# A nanobody against a DUF2188 domain-containing protein

The nanobody covers a mostly helical surface of its target, a DUF2188 domain-containing protein. Glutamates lie at one end of this surface, alanine and threonine in the middle, and an arginine and polar amide side chains farther along.

Target sequence: MSESTVRCWLVKREFGDRNIVTIVYATPDGTQYQRRERSSTALQTGSPVTAAADIPESDLEAVSDDEIRERYATEATRTANQYDPDEPI

Starting nanobody: EVKLVESGGGLVQPGGSLRLSCAASGSIADFLLMGWYRQTPGKQRDLVADISRRGYTYYGDSVKGRFTISRDNTKNTVYLQMNSLKPEDTAVYYCYGGNSKVTTYWGQGTQVTVSS

This is the structural model for those sequences.
Amino acid sequence: MSESTVRCWLVKREFGDRNIVTIVYATPDGTQYQRRERSSTALQTGSPVTAAADIPESDLEAVSDDEIRERYATEATRTANQYDPDEPI
Amino acid sequence: EVKLVESGGGLVQPGGSLRLSCAASGSIADFLLMGWYRQTPGKQRDLVADISRRGYTYYGDSVKGRFTISRDNTKNTVYLQMNSLKPEDTAVYYCYGGNSKVTTYWGQGTQVTVSS
Repeated sequence: MSESTVRCWLVKREFGDRNIVTIVYATPDGTQYQRRERSSTALQTGSPVTAAADIPESDLEAVSDDEIRERYATEATRTANQYDPDEPI
Repeated sequence: EVKLVESGGGLVQPGGSLRLSCAASGSIADFLLMGWYRQTPGKQRDLVADISRRGYTYYGDSVKGRFTISRDNTKNTVYLQMNSLKPEDTAVYYCYGGNSKVTTYWGQGTQVTVSS
């Protein structure tokens, strides 16, 4: 059985403390997201951050704040208009 | 359906300024994003700047600090103030806007030429 996935777009990449990079993908309408934390070293030596990711629905969380929903929708729209899904950015 | 019409392009000397306007034929209040791309012959369009419905701005690295985007929903217009212009800014500037990845409107373009 295959698991249902949703095409999500990069909406945030933020460098935090101790070389941790926060990466957020969101649905195009900004209502759901997945947050990932990676070391900056792992990103430099591993797989690149792509413009989109196909994410199982079970791994998505709801965005509860209206302002964050609109921000994610805006950022997802910008990313989708600028890049192909598999394009490293 | 919304039409977008650019104006304000022209010829300017290096270091000069221009203000581009993009007037919409209908309401832009629900557009999540409005902004500007530019294109030189033989190249892909580059994202210059855009502004969200709530006023969050984005600027391409080559224009950050020199260009300012603003949006007036009551006049259904977006503006691009371009200062400290360089020959590298020479391009056709296209206005765009939309309310999701599904609906994006584009203008016909206005020529900006920066030349001594």

Both chains are numbered sequentially, without an antibody numbering scheme. At the start, binder R53 and R54 pair with target E70, and R54 also with E67. Binder L32 and L33 lie along the helix, while binder L47, D50 and Y58 gather around target R78.

All structures and outcomes here are computed predictions, and no binding has been measured. Each mutant is compared with the reference, the best design so far.

## CDR3 and the charged edge of CDR2

What does N99Y do in the binder's CDR3?

Result: The mutant scores below the reference. N99 has no consistent contact with the target, and with tyrosine the nanobody cannot be placed reliably. The contacts do not explain the drop.

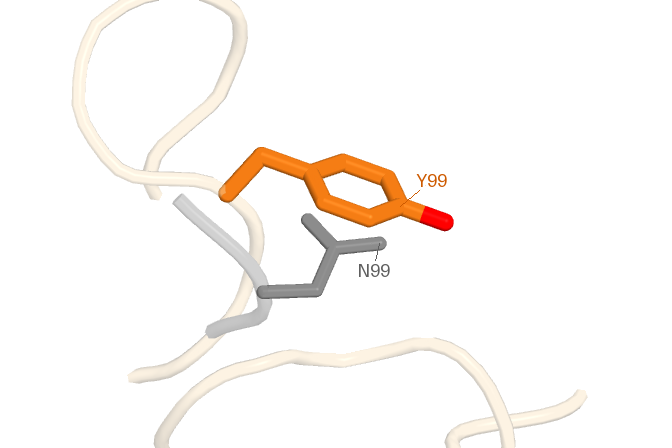
N99Y has no target residue near enough to draw; close-ups show the old side chain in gray, the new in orange and target residues in blue. Each close-up shows one of several predicted models, with close polar atoms joined by dashes; some don't hold up in repeat predictions, and the text doesn't count them.

How does S100K fare, one position along?

Result: It scores below the reference. Binder S100 only grazes target T77, and the lysine mutant has no dependable placement. A long, charged side chain may be hard to accommodate here.

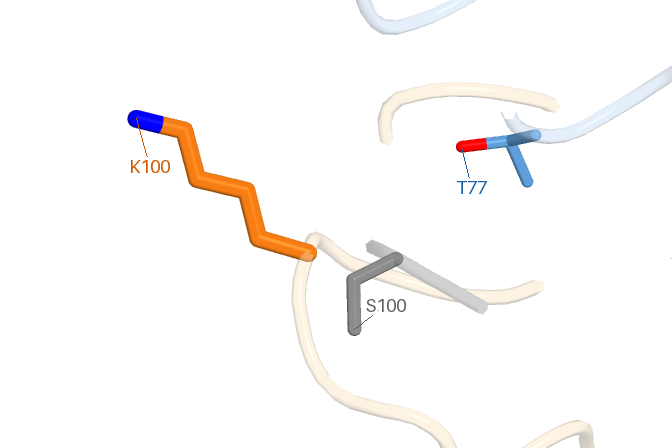
S100K near target T77, with the mutant overlaid on the reference pose.

What happens with R53D in CDR2?

Result: This replacement scores below the reference. Binder R53 forms a salt bridge with target E70, whereas aspartate leaves the complex uncertain. Reversing the charge probably turns an attraction into a repulsion.

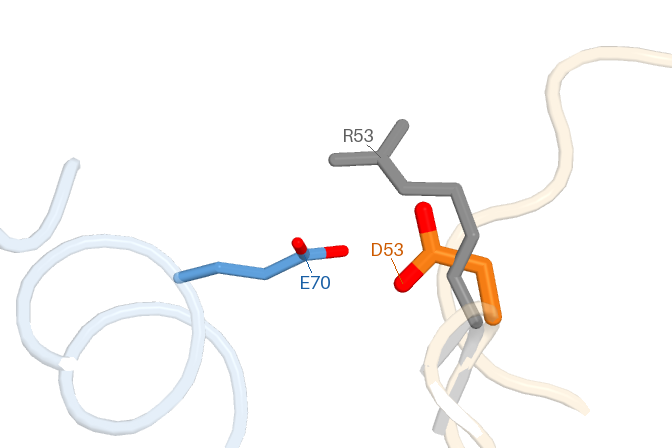
R53D beside target E70, with the mutant overlaid on the reference pose.

What does V102L do in CDR3?

Result: The mutant scores above the reference, and V102L is carried forward. Valine makes no lasting contact, but leucine rests against target W9, P28 and A80, drawn from a strand, a loop and the helix. Its extra carbon seems to bring this nonpolar patch within reach.

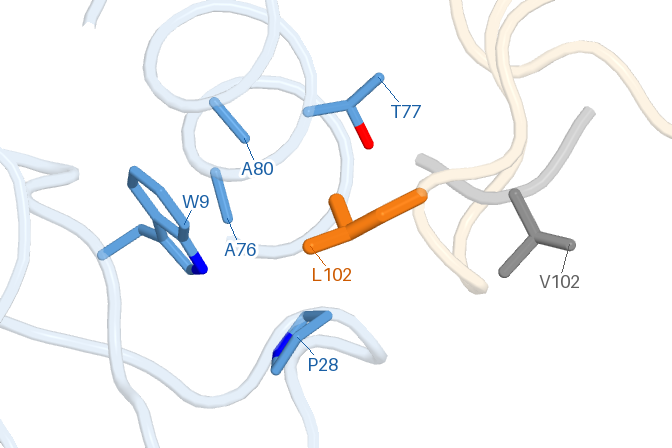
V102L with target W9, P28, A76, T77 and A80.

How does Y96R fare at the base of CDR3?

Result: It scores far below the reference. Binder Y96 just brushes target N81, and arginine yields no reliable complex. So light a contact hardly explains the size of the drop, though a positive charge may be costly to bury here.

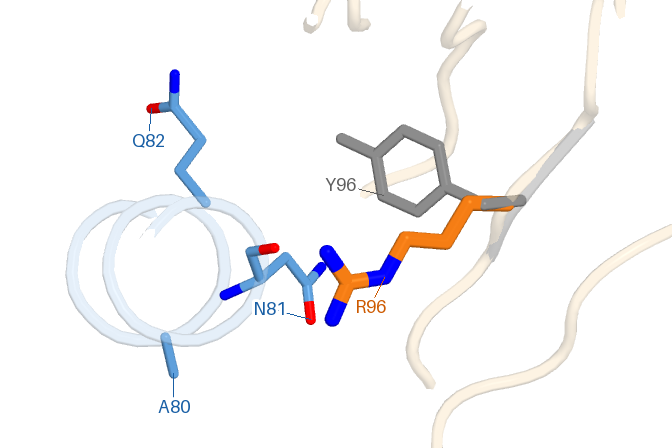
Y96R near target A80, N81 and Q82, with the mutant overlaid on the reference pose.

## CDR2 at the acidic end of the helix

What follows from Y56W in CDR2?

Result: Y56W scores above the reference and is kept alongside V102L. Tyrosine has no regular target partner, while tryptophan lies against target E67, E70 and R71. Its broad ring plausibly covers the carbon stems of these charged side chains. The gain comes even though binder R54 loses its salt bridge to target E70.

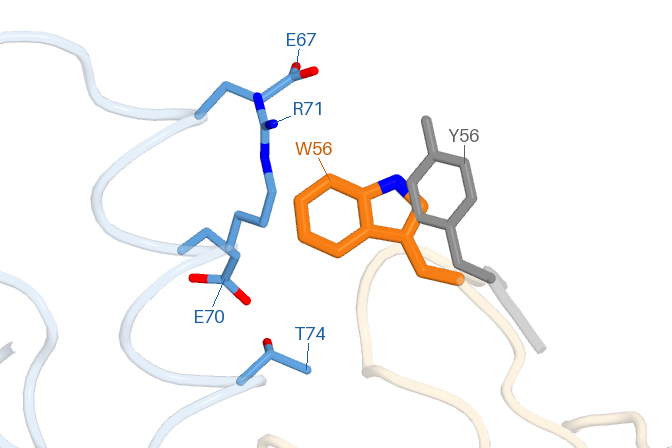
Y56W with target E67, E70, R71 and T74.

What does R53K do in the same loop?

Result: The mutant scores below the reference. Arginine's salt bridge with target E70 gives way to a glancing lysine contact, although binder R54 regains its bridge to E70 and leans on target E67. Since aspartate and lysine both fall short, the position appears to need arginine's reach or forked tip as well as its charge.

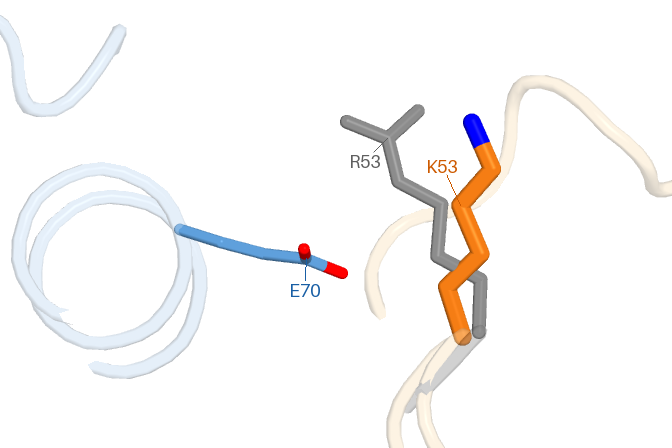
R53K beside target E70.

## CDR1 and the middle of the helix

What is the effect of I28T in CDR1?

Result: It scores about level with the reference and is not kept. Neither side chain holds a contact with the target, which may explain the tolerance. Binder L32 picks up contacts with target E70 and T74, and binder R54 a salt bridge with E70, to no clear benefit.

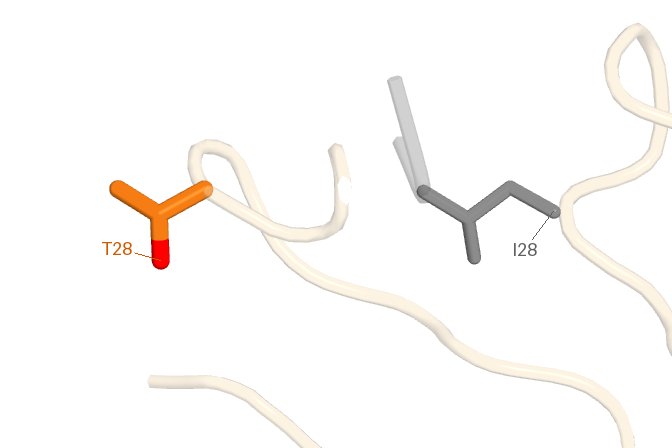
I28T, with the reference binder overlaid on the mutant's pose and no target residue near enough to draw.

How does L33E fare in the same loop?

Result: This mutant scores far below the reference. Binder L33 nestles among target T74, T77 and R78, and with glutamate no trustworthy arrangement emerges. Despite the nearby arginine, the site seems to suit a nonpolar group that can meet the threonine methyls and the arginine's stem.

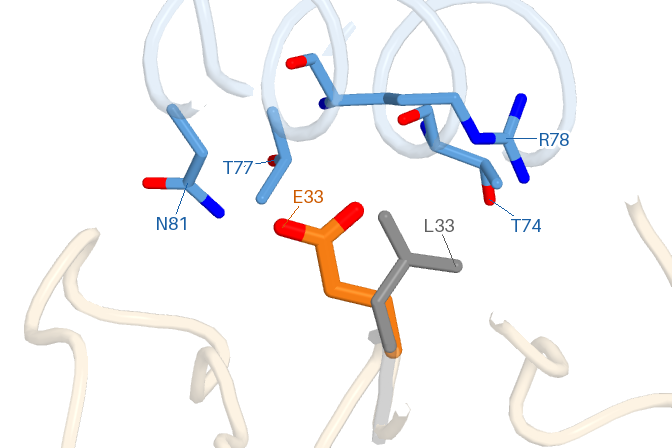
L33E among target T74, T77 and R78, with the mutant overlaid on the reference pose.

## Along the helix from A73 to N81

What happens with Y96N in CDR3?

Result: The mutant scores roughly even with the reference, so Y96 stays. Asparagine turns a faint contact with target N81 into a hydrogen bond. Elsewhere, binder L32 gains contact with target T74, and binder R54 loses its salt bridge to target E67. The ring thus appears dispensable, suggesting that arginine's trouble here lies in its charge or length.

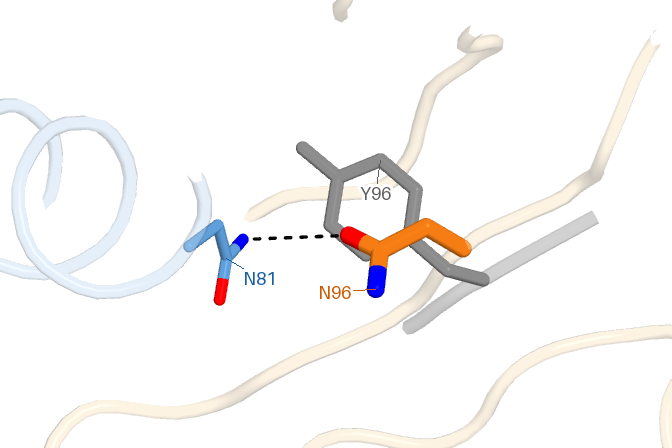
Y96N beside target N81.

What does Y58F do in CDR2?

Result: It scores about the same as the reference and is not adopted. Both rings lie against target R78, so the tyrosine hydroxyl probably adds little.

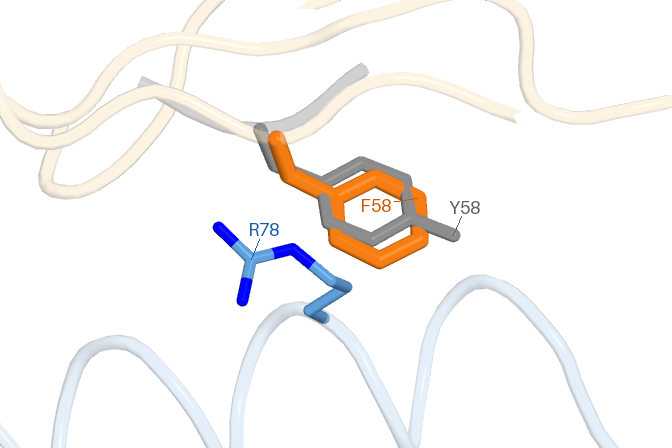
Y58F beside target R78.

What follows from L32G in CDR1?

Result: L32G scores far below the reference. Leucine sits on target A73, and with glycine the nanobody finds no convincing position. Removing the side chain may leave a gap over the small alanine, loosen the loop, or both.

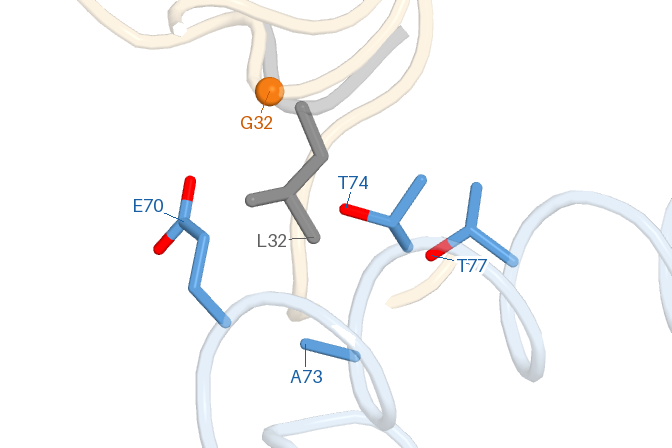
L32G near target E70, A73, T74 and T77, with the mutant overlaid on the reference pose.

How does L33S fare next door?

Result: The mutant scores far below the reference. Leucine's contacts with target T74, T77 and R78 give way to an uncertain complex. Serine is uncharged, so the loss of a fitted nonpolar side chain is the likeliest cause shared with L33E.

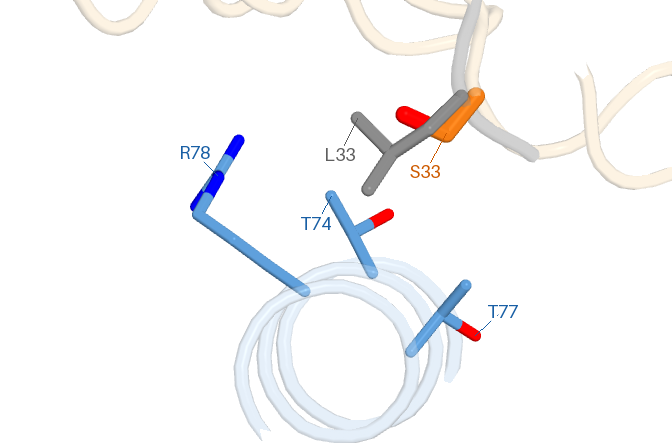
L33S among target T74, T77 and R78, with the mutant overlaid on the reference pose.

What is the effect of G98A in CDR3?

Result: It scores above the reference and is carried forward with V102L and Y56W. Glycine skims target T77, and alanine lightly meets both T77 and N81. Meanwhile, binder R54 loses its salt bridge to target E67, and binder L102 its contact with target W9. These contacts do not account for the gain; alanine may stiffen the loop or fill a small space.

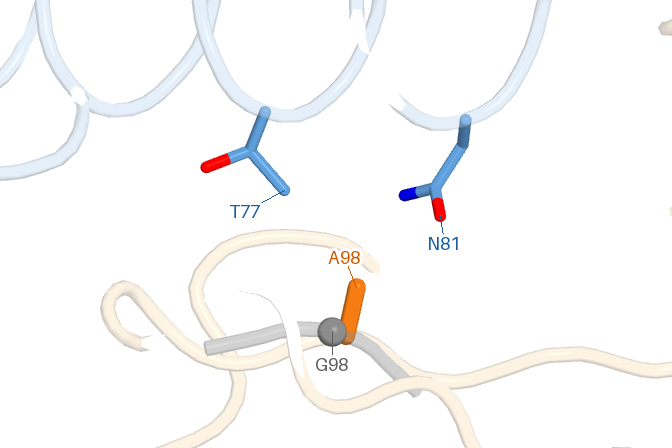
G98A with target T77 and N81.

## CDR2 around target R78

What happens with Y58E?

Result: This replacement scores far below the reference. Glutamate still lies against target R78 but forms no salt bridge, and binder L47 loses its contact with that arginine. Together with Y58F, this suggests that an aromatic face matters more here than an opposite charge.

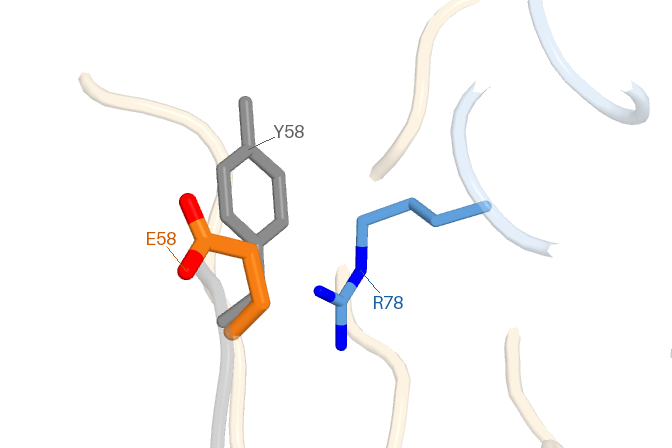
Y58E beside target R78.

What does D50L do in CDR2?

Result: The mutant scores far below the reference. Binder D50 makes a salt bridge with target R78, and the leucine mutant cannot be positioned with any certainty. Leucine presumably leaves the arginine partly covered without a countercharge.

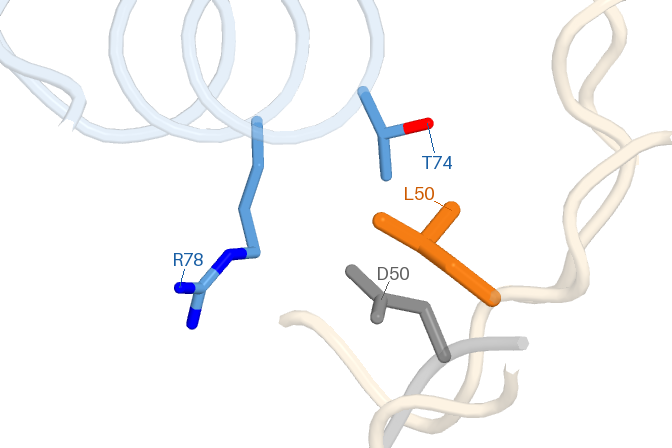
D50L with target T74 and R78.

## The whole interface

The best design carries Y56W, G98A and V102L. It scores far above the starting nanobody, and its interface is predicted with moderate confidence.

Best design: EVKLVESGGGLVQPGGSLRLSCAASGSIADFLLMGWYRQTPGKQRDLVADISRRGWTYYGDSVKGRFTISRDNTKNTVYLQMNSLKPEDTAVYYCYGANSKLTTYWGQGTQVTVSS

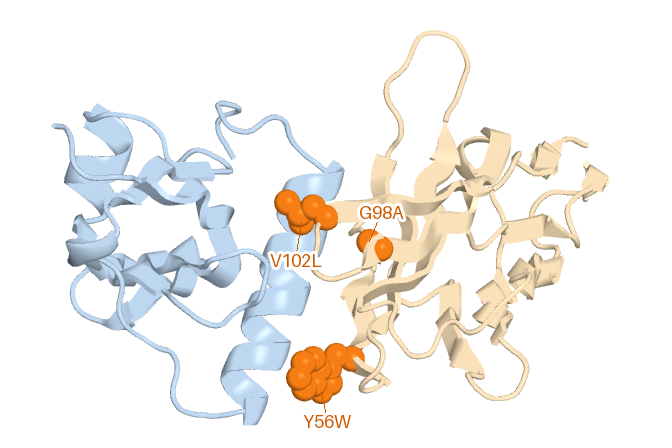
The whole complex, with the target in pale blue, the binder in pale orange and the Y56W, G98A and V102L side chains as orange spheres.

The predictions favor nonpolar cover over the middle of the helix, with binder L32 on target A73 and binder L33 among target T74, T77 and R78. Target R78 is best served by a negative charge at binder position 50 and an aromatic ring at 58, either tyrosine or phenylalanine. Binder L47 also touches R78, and binder Y37 and T104 form hydrogen bonds with target N81, though no mutant tests these three.

At the acidic end, the preferred binder residues are arginine at 53, paired with target E70, and tryptophan at 56, spread across target E67, E70 and R71. In CDR3 they are alanine at 98 and leucine at 102, which reaches target P28 and A80. Position 96 accepts tyrosine or asparagine.

The predictions disfavor glycine at binder position 32, polar side chains at 33, loss of the acid at 50, and aspartate or even lysine at 53. They also argue against glutamate at 58, arginine at 96, tyrosine at 99 and lysine at 100. A charged target residue does not call for an opposite charge at every neighboring position: around R78, the modelled interface does best with an acid accompanied by nonpolar and aromatic side chains.